Interviewer: The binder covers a surface made mostly of loops, bordered by helix and strand, on a flavodoxin-like domain-containing protein from Actinomycetes.

The target sequence is: MTRQSPADGPAVLLVYFSRPGENYREGGRRDLDVGNTTRLAQMIAGRIDCDRYEIVAADPYPDAYDATVERNRREQEDGARPEIVGELPDLSVYDAVLIGSPVWNTRAPMIIRTFLDRTDALAGMTVHPFLTYAVGEGSVVDDYVRLCPDADVRDGLAVRGEEVDDRGDAVDGWLRGNGLL

The starting minibinder is: MEERIRAAFQSVKDKYTDKAEIRRALRDAYNEIGINTGEGLELFKRIIREYFPDIPGLASLFSEVN

Here is the predicted structure of the unmutated complex.
């Protein structure tokens, strides 16, 4: 994690979870070397001064799409908190967090809730969600508002994952609208 | 919600036979109808299986885990 700081702007942490491997694209299944949420996070990180933290599952999600569908179904039904690899960053040094994930079956992956649990639901933070989706945005931002009652959850950015490379103007507009760019 | 889904799917079924076009049209219907809850999604997927039983994997697309 790299902190670049003599700038007068806010201290920002960019947090994200992403799954490469077999993904839906252009009406079918494709293997991705880099997950769509990672690509969006990279685009954001190229525009602002921020530290980065990738949420990595201790028990990796399968490469196969259908196996991941089944695991996510169980995790959502059980209210699971999948384990995150390693130590979490010290959030006390940041003014704001951007938190990104794909949309999984209308919600953020349950591992996001592991992160929220370990960071006191981002209490006292300004929170900017960002999402990649294949079919729709679901209720992810509403869930952040409900799960983080002591955070200032702002309007999120949602991008169709296969379109990320073409959405630089949407990223710019979102960042400017929230005083980050 | 169910009546809107069935009407949309009947229109798609009447219009298209190509699997890629059907997938695209269902994705459009998903967003136009505004499926954003687990209950709505399960209904959407159930009706997919009713209207398009011969297209394997179509309902599971909407259980997305990209």
């Amino acid at each position: 994690m790299t902190r670049q700081s003599p700038a007068d702007g806010p201290a920002v942490l960019l947090v994200y979870f992403s799954r490469p491997g077999e993904n839906y694209r252009e009406g079918g299944r494709r293997d991705l070397d880099v997950g769509n949420t990672t690509r969006l996070a990279q685009m954001i990180a190229g525009r602002i001064d921020c530290d980065r933290y990738e949420i990595v599952a201790a028990d990796p999600y399968p490469d196969a799409y259908d196996a991941t569908v089944e695991r996510n179904r169980r995790e959502q039904e059980d209210g699971a908190r999948p384990e995150i690899v390693g130590e979490l960053p010290d959030l006390s040094v940041y003014d704001a967090v951007l938190i990104g994930s794909p949309v999984w079956n209308t919600r953020a992956p349950m591992i996001i809730r592991t992160f929220l649990d370990r960071t006191d639901a981002l209490a006292g933070m300004t929170v900017h969600p960002f999402l990649t989706y294949a079919v729709g945005e679901g209720s992810v931002v509403d869930d952040y508002v409900r799960l983080c009652p002591d955070a200032d959850v702002r309007d999120g950015l949602a991008v169709r994952g296969e379109e990320v490379d073409d959405r630089g103007d949407a990223v710019d507009g979102w960042l400017r609208g929230n005083g980050l760019l | 919600m169910e009546e809107r889904i069935r009407a949309a799917f009947q229109s798609v079924k009447d219009k298209y036979t190509d699997k890629a076009e059907i997938r695209r049209a269902l994705r459009d219907a998903y967003n136009e109808i505004g499926i954003n809850t687990g209950e709505g999604l399960e209904l959407f997927k159930r009706i997919i299986r009713e209207y398009f039983p011969d297209i394997p994997g179509l309902a599971s697309l909407f259980s997305e885990v990209n």

How is each mutant judged?

Designer: Against the incumbent, the best design so far, which stays unless a mutant beats it. All structures and binding effects are computed, with no experimental test.

Interviewer: What do R27D and F62L do?

Designer: Together they are expected to hurt. The binder's Arg27 and Phe62 both rest against target Val135, with Arg27 near the like charge of target Arg160. Aspartate would remove that repulsion, but the mutant cannot be placed reliably, and neither swap can be blamed alone.

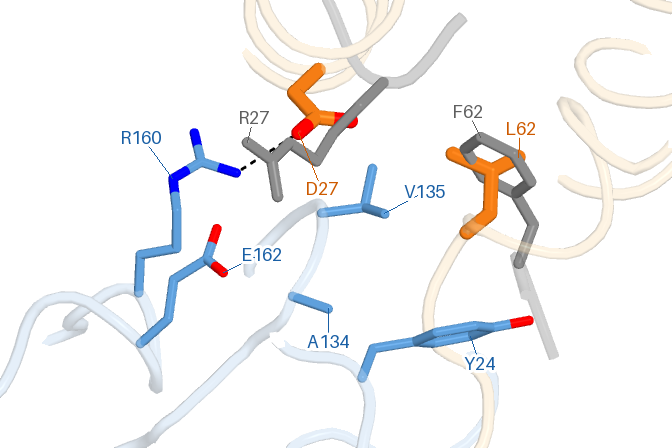
R27D and F62L near target Val135 and Arg160, with old side chains gray, new ones orange and target residues blue. Throughout, dashed lines are the polar contacts of just the one model drawn; some don't hold up in repeat predictions, and the text doesn't count them.

Interviewer: And N66F?

Designer: It is computed to be unfavorable. The binder's terminal Asn66 lies against target Asn23 and Tyr24 and hydrogen-bonds to the latter's backbone. A phenylalanine side chain cannot make that bond, which may be why no dependable pose emerges.

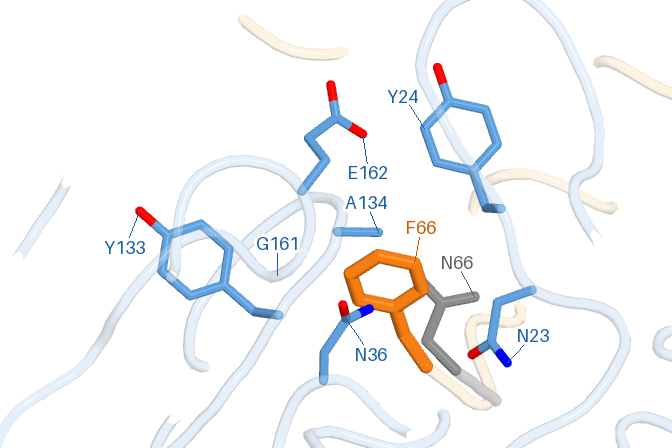
N66F beside target Asn23, Tyr24 and Ala134.

Interviewer: What about V65W with N66E?

Designer: That mutant is less likely to bind, by the model. Binder Val65 nestles among target Tyr65, Thr68, Val69, Asn72 and Trp104. Tryptophan may be too bulky there, and glutamate lacks asparagine's amide, but the new pose is uncertain.

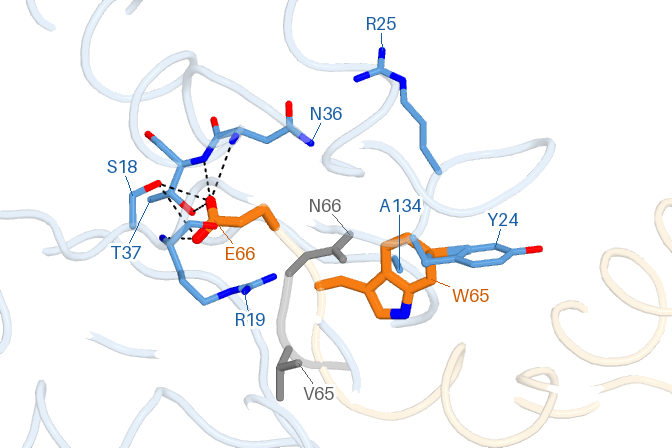
V65W and N66E near target Arg19 and Tyr24.

Interviewer: How does E64R fare?

Designer: It is predicted to be damaging. Glu64, in the binder's tail, touches target Val103 and hydrogen-bonds to the backbone of target Ala134 and Val135. Long, positive arginine plausibly fits that spot poorly, and the model finds no convincing placement.

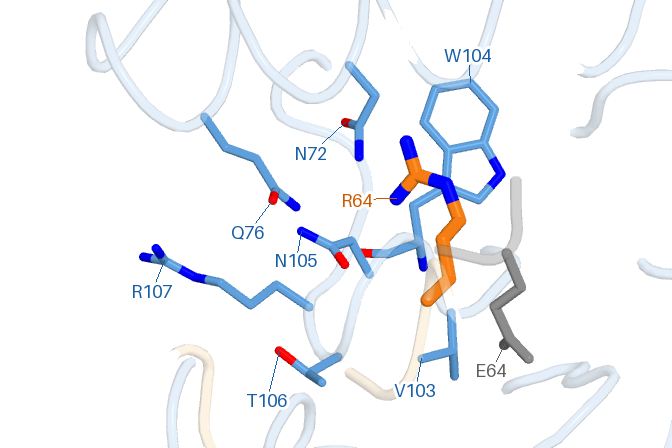
E64R laid onto the earlier pose, near target Val103, Trp104 and Asn105.

Interviewer: And S63D with E64Q?

Designer: This pair is computed to be strongly favorable, and becomes the incumbent. Binder Asp63 keeps serine's contact with target Val69 and adds a backbone hydrogen bond to target Tyr65. Neutral Gln64 gives up glutamate's bonds to target Ala134 and Val135, but gains packing and another backbone bond with target Asn105. The tail seems better seated, though the credit cannot be divided.

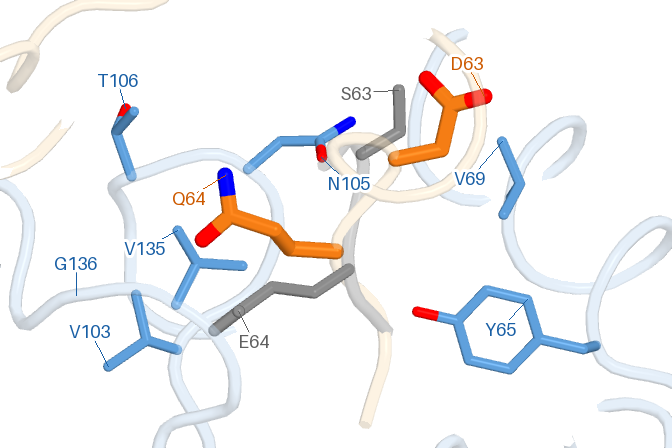
S63D and E64Q among target Tyr65, Val69, Asn105 and Val135.

Interviewer: What comes of I35V and D63E?

Designer: They are expected to hurt. Binder loop position 35 only grazes target Thr106 with either side chain. The longer Glu63 adds a hydrogen bond to target Asn105, but binder Gln64 stops packing there, so the new bond may come at its neighbor's expense.

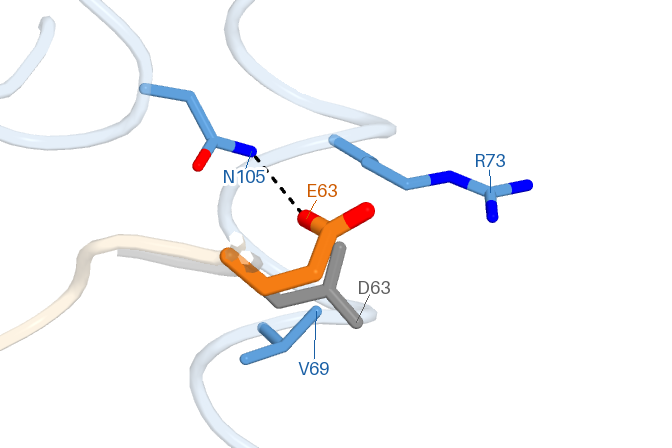
D63E with target Val69, Arg73 and Asn105.

Interviewer: And L61W plus D63M?

Designer: The mutant is far less likely to bind, by the model. In the binder's fourth helix, Trp61 keeps leucine's contact with target Tyr24 and also reaches Val135. Binder Met63 trades the backbone bond with target Tyr65 for one with Asn105. Further along, the tail loses bonds to target Asn105 and Trp104, suggesting that the added bulk displaces it.

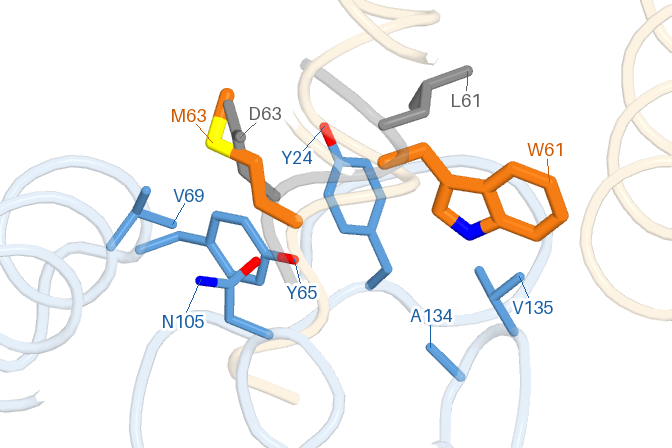
L61W and D63M near target Tyr24, Val69 and Asn105.

Interviewer: How about V65I with N66S?

Designer: They are predicted to be severely damaging. Binder Val65 and Asn66 both bond through their backbones to target Trp104. Isoleucine may crowd valine's niche and serine may fall short of target Tyr24, but there is no trustworthy pose to check.

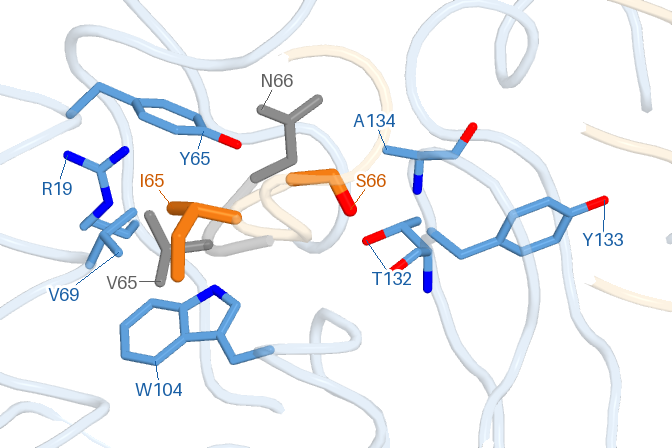
V65I and N66S near target Arg19, Tyr65 and Trp104.

Interviewer: What does S60I do?

Designer: It is expected to hurt badly. Ser60, in the binder's fourth helix, only brushes target Tyr24, and isoleucine only brushes target Arg29. Binder Gln64 loses its packing against target Asn105, but the contacts do not explain so large an effect.

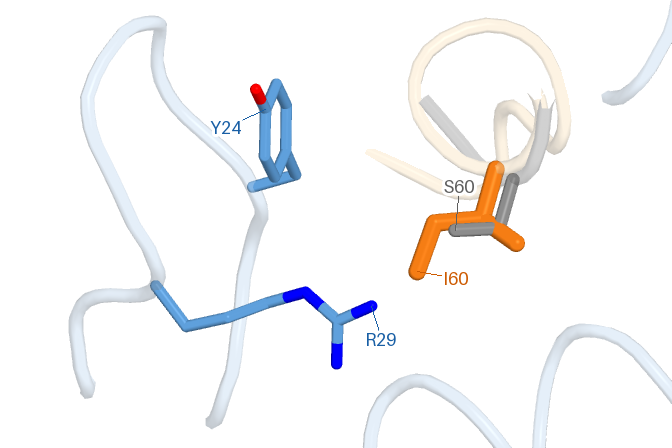
S60I with target Tyr24 and Arg29.

Interviewer: And L61D with Q64N?

Designer: The combination is computed to be unfavorable. Binder Asp61 still meets target Tyr24, though a carboxylate probably suits that ring less than leucine does. The shorter Asn64 retains its backbone bonds but shifts its packing from target Asn105 to Trp104. Target Arg73 gains a salt bridge to binder Asp63, yet also lies near the binder's positive Lys45.

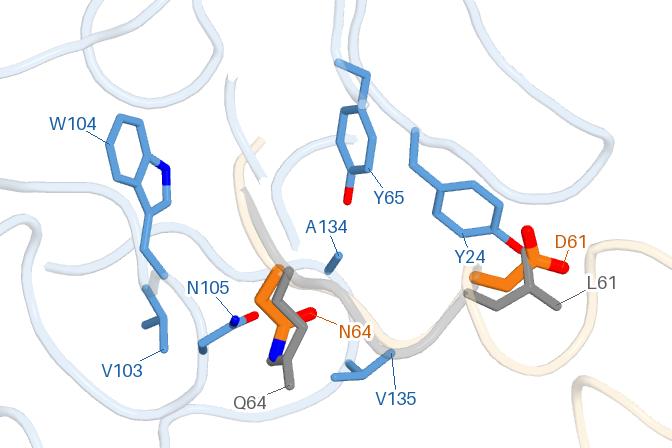
L61D and Q64N beside target Tyr24, Trp104 and Asn105.

Interviewer: What of N31S and Q64V?

Designer: By the model, this mutant is less likely to bind. Asn31, in the binder's second helix, hydrogen-bonds to the backbone of target Val135, whereas the shorter serine makes no lasting contact. Binder Val64 keeps the backbone bonds to target Asn105 but loses glutamine's packing there. Either loss could matter.

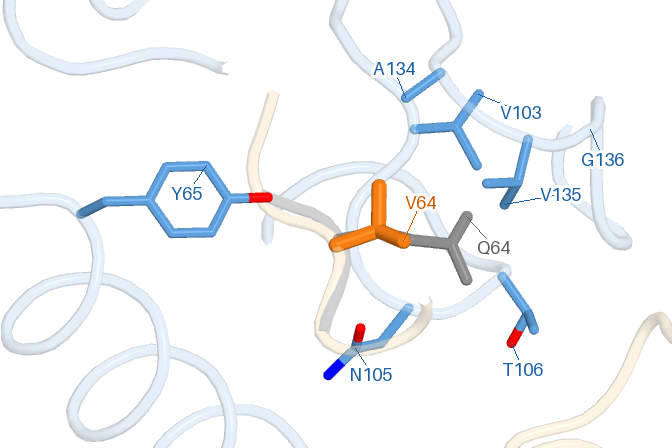
Q64V near target Asn105 and Val135.

Interviewer: And I35L with D63E?

Designer: They are computed to be highly unfavorable, with no settled pose. Binder Ile35 scarcely reaches target Thr106, while Asp63 sits against target Val69. Only position 35 differs from the earlier D63E mutant, so leucine appears worse than valine in this setting, for reasons the contacts leave open.

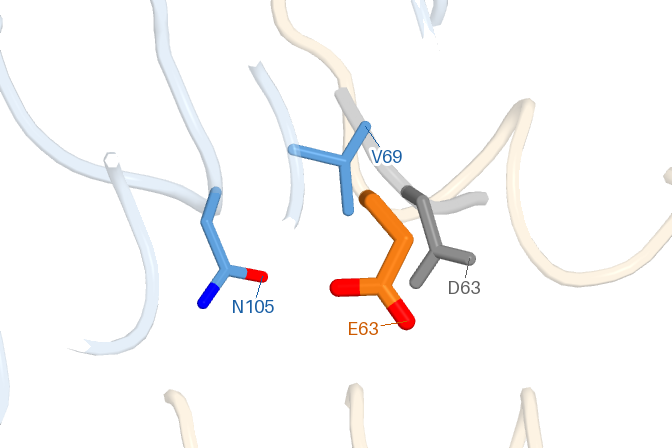
D63E beside target Val69 and Asn105.

Interviewer: Suppose L61D comes with V65I?

Designer: That is expected to hurt greatly. Salt bridges appear, including one from binder Asp61 to target Arg29. However, Ile65 exchanges valine's backbone bonds to target Arg19, Tyr65 and Trp104 for one to Tyr24, and binder Gln64 loses its bonds to target Asn105. New charge pairs apparently cannot make up for a shifted tail.

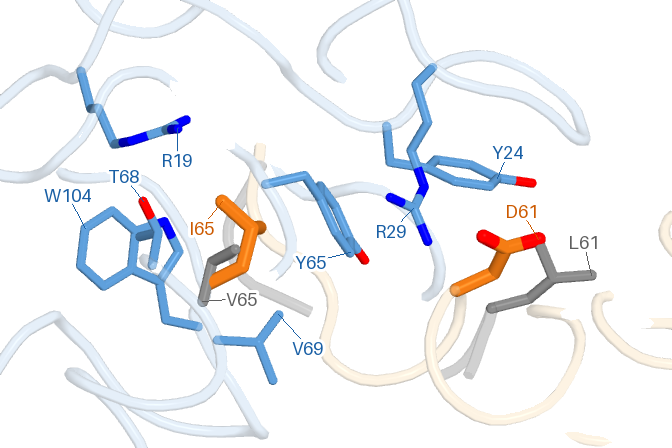
L61D and V65I among target Tyr24, Arg29, Tyr65 and Trp104.

Interviewer: What about R27E?

Designer: It is predicted to be advantageous, and is carried forward. This second-helix position still touches target Val135, and repulsion from target Arg160 gives way to a salt bridge, the likely source of the gain. The earlier R27D also reversed the charge, but with a shorter side chain and alongside F62L.

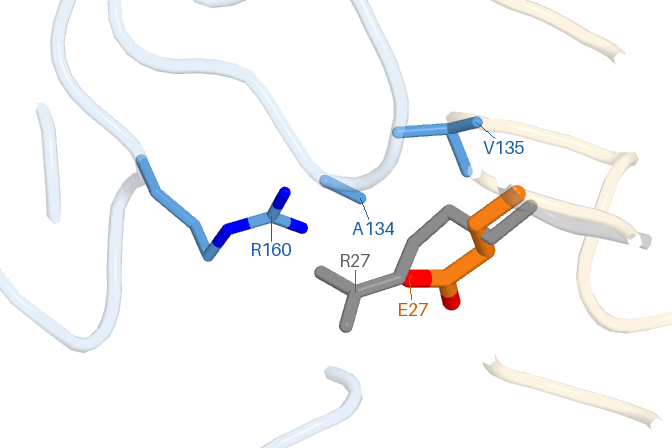
R27E with target Ala134, Val135 and Arg160.

Interviewer: And N36D with G38D?

Designer: They are expected to help, and both join the incumbent. In the binder's loop, Asp36 keeps asparagine's contacts with target Gly138 and Ser139. In the third helix, where glycine hardly reaches target Thr106, Asp38 hydrogen-bonds to it and forms a salt bridge with target Arg107. The new bonds are at 38, but this mutant does not separate the swaps.

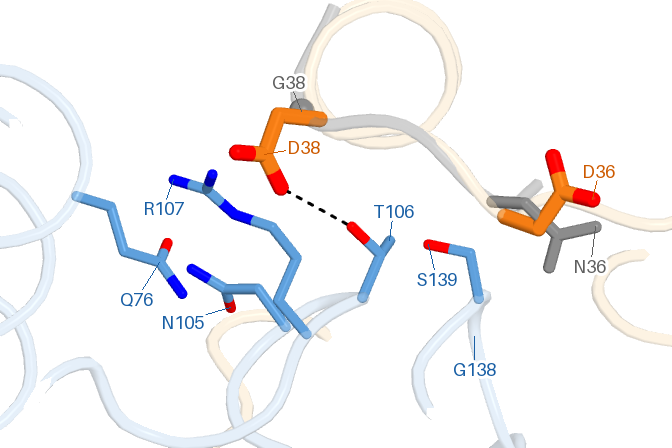
N36D and G38D near target Thr106, Arg107, Gly138 and Ser139.

Interviewer: How do E27Y and D38F fare?

Designer: The mutant is much less likely to bind, by the model, and its placement is unresolved. Aromatic rings replace the binder's acids near target Arg160 and Arg107, so lost charge pairing or extra bulk could be responsible.

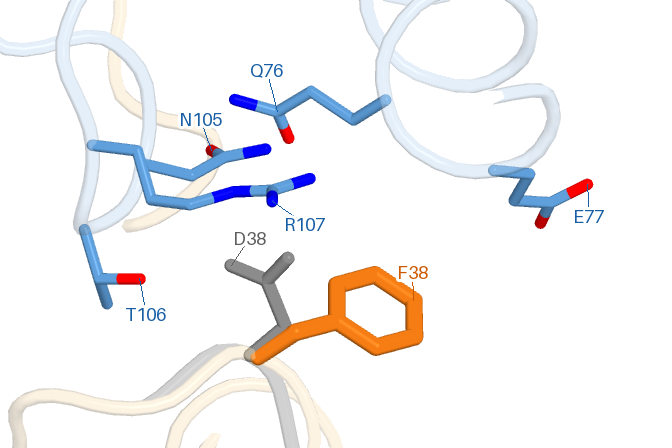
D38F laid onto the earlier pose, near target Thr106 and Arg107.

Interviewer: And R23N with Y30I?

Designer: These second-helix swaps are predicted to be very damaging. Binder Arg23 merely skims target Gly27, while Tyr30 leans on target Val135. Losing the ring may weaken that packing, but the swaps come together and yield no reliable structure of the complex.

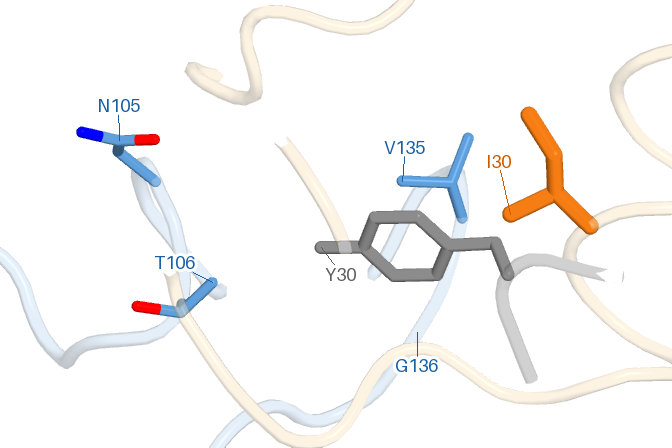
Y30I near target Val135 and Gly136.

Interviewer: What does D38A do?

Designer: It is computed to be unfavorable. Alanine loses the hydrogen bonds to target Thr106 and the salt bridge to Arg107, and contacts gained elsewhere do not compensate. This lone swap supports a contribution from the binder's Asp38 itself.

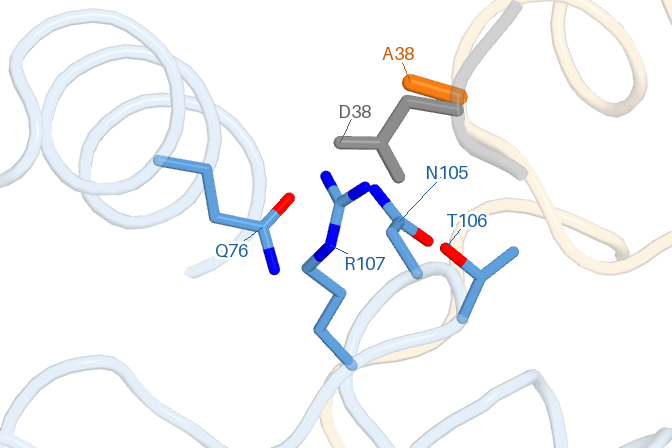
D38A beside target Thr106 and Arg107.

Interviewer: Which design comes out best?

Designer: The one carrying R27E, N36D, G38D, S63D and E64Q, which by the model is far more likely to bind than the start.

Its sequence is: MEERIRAAFQSVKDKYTDKAEIRRALEDAYNEIGIDTDEGLELFKRIIREYFPDIPGLASLFDQVN

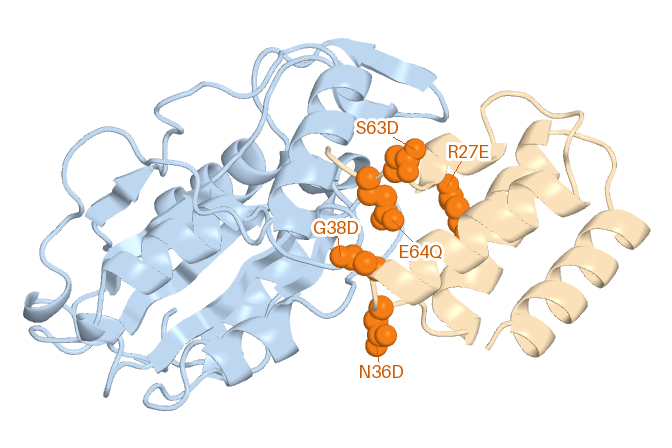
The final complex, with the target pale blue, the binder pale orange and side chains changed from the start as orange spheres.

Interviewer: So what does this target want from a binder?

Designer: The predictions favor a closely fitted tail of Asp63, Gln64, a compact Val65 and an amide at Asn66, whose backbone bonds to target Arg19, Tyr65, Trp104 and Asn105. They also favor keeping binder Tyr30 and Phe62 as aromatic cover for target Val135, Asn31 to bond its backbone, and the binder's nonpolar Leu61 against target Tyr24, though that evidence comes from paired swaps.

Acids are preferred near the target's arginines: Asp38 facing Arg107, and Glu27 in place of a like charge near Arg160, although that second salt bridge does not persist in the final model. The predictions discourage bulkier tail residues, aromatic rings replacing both those acids, and extra contacts bought at the cost of the tail's backbone bonds.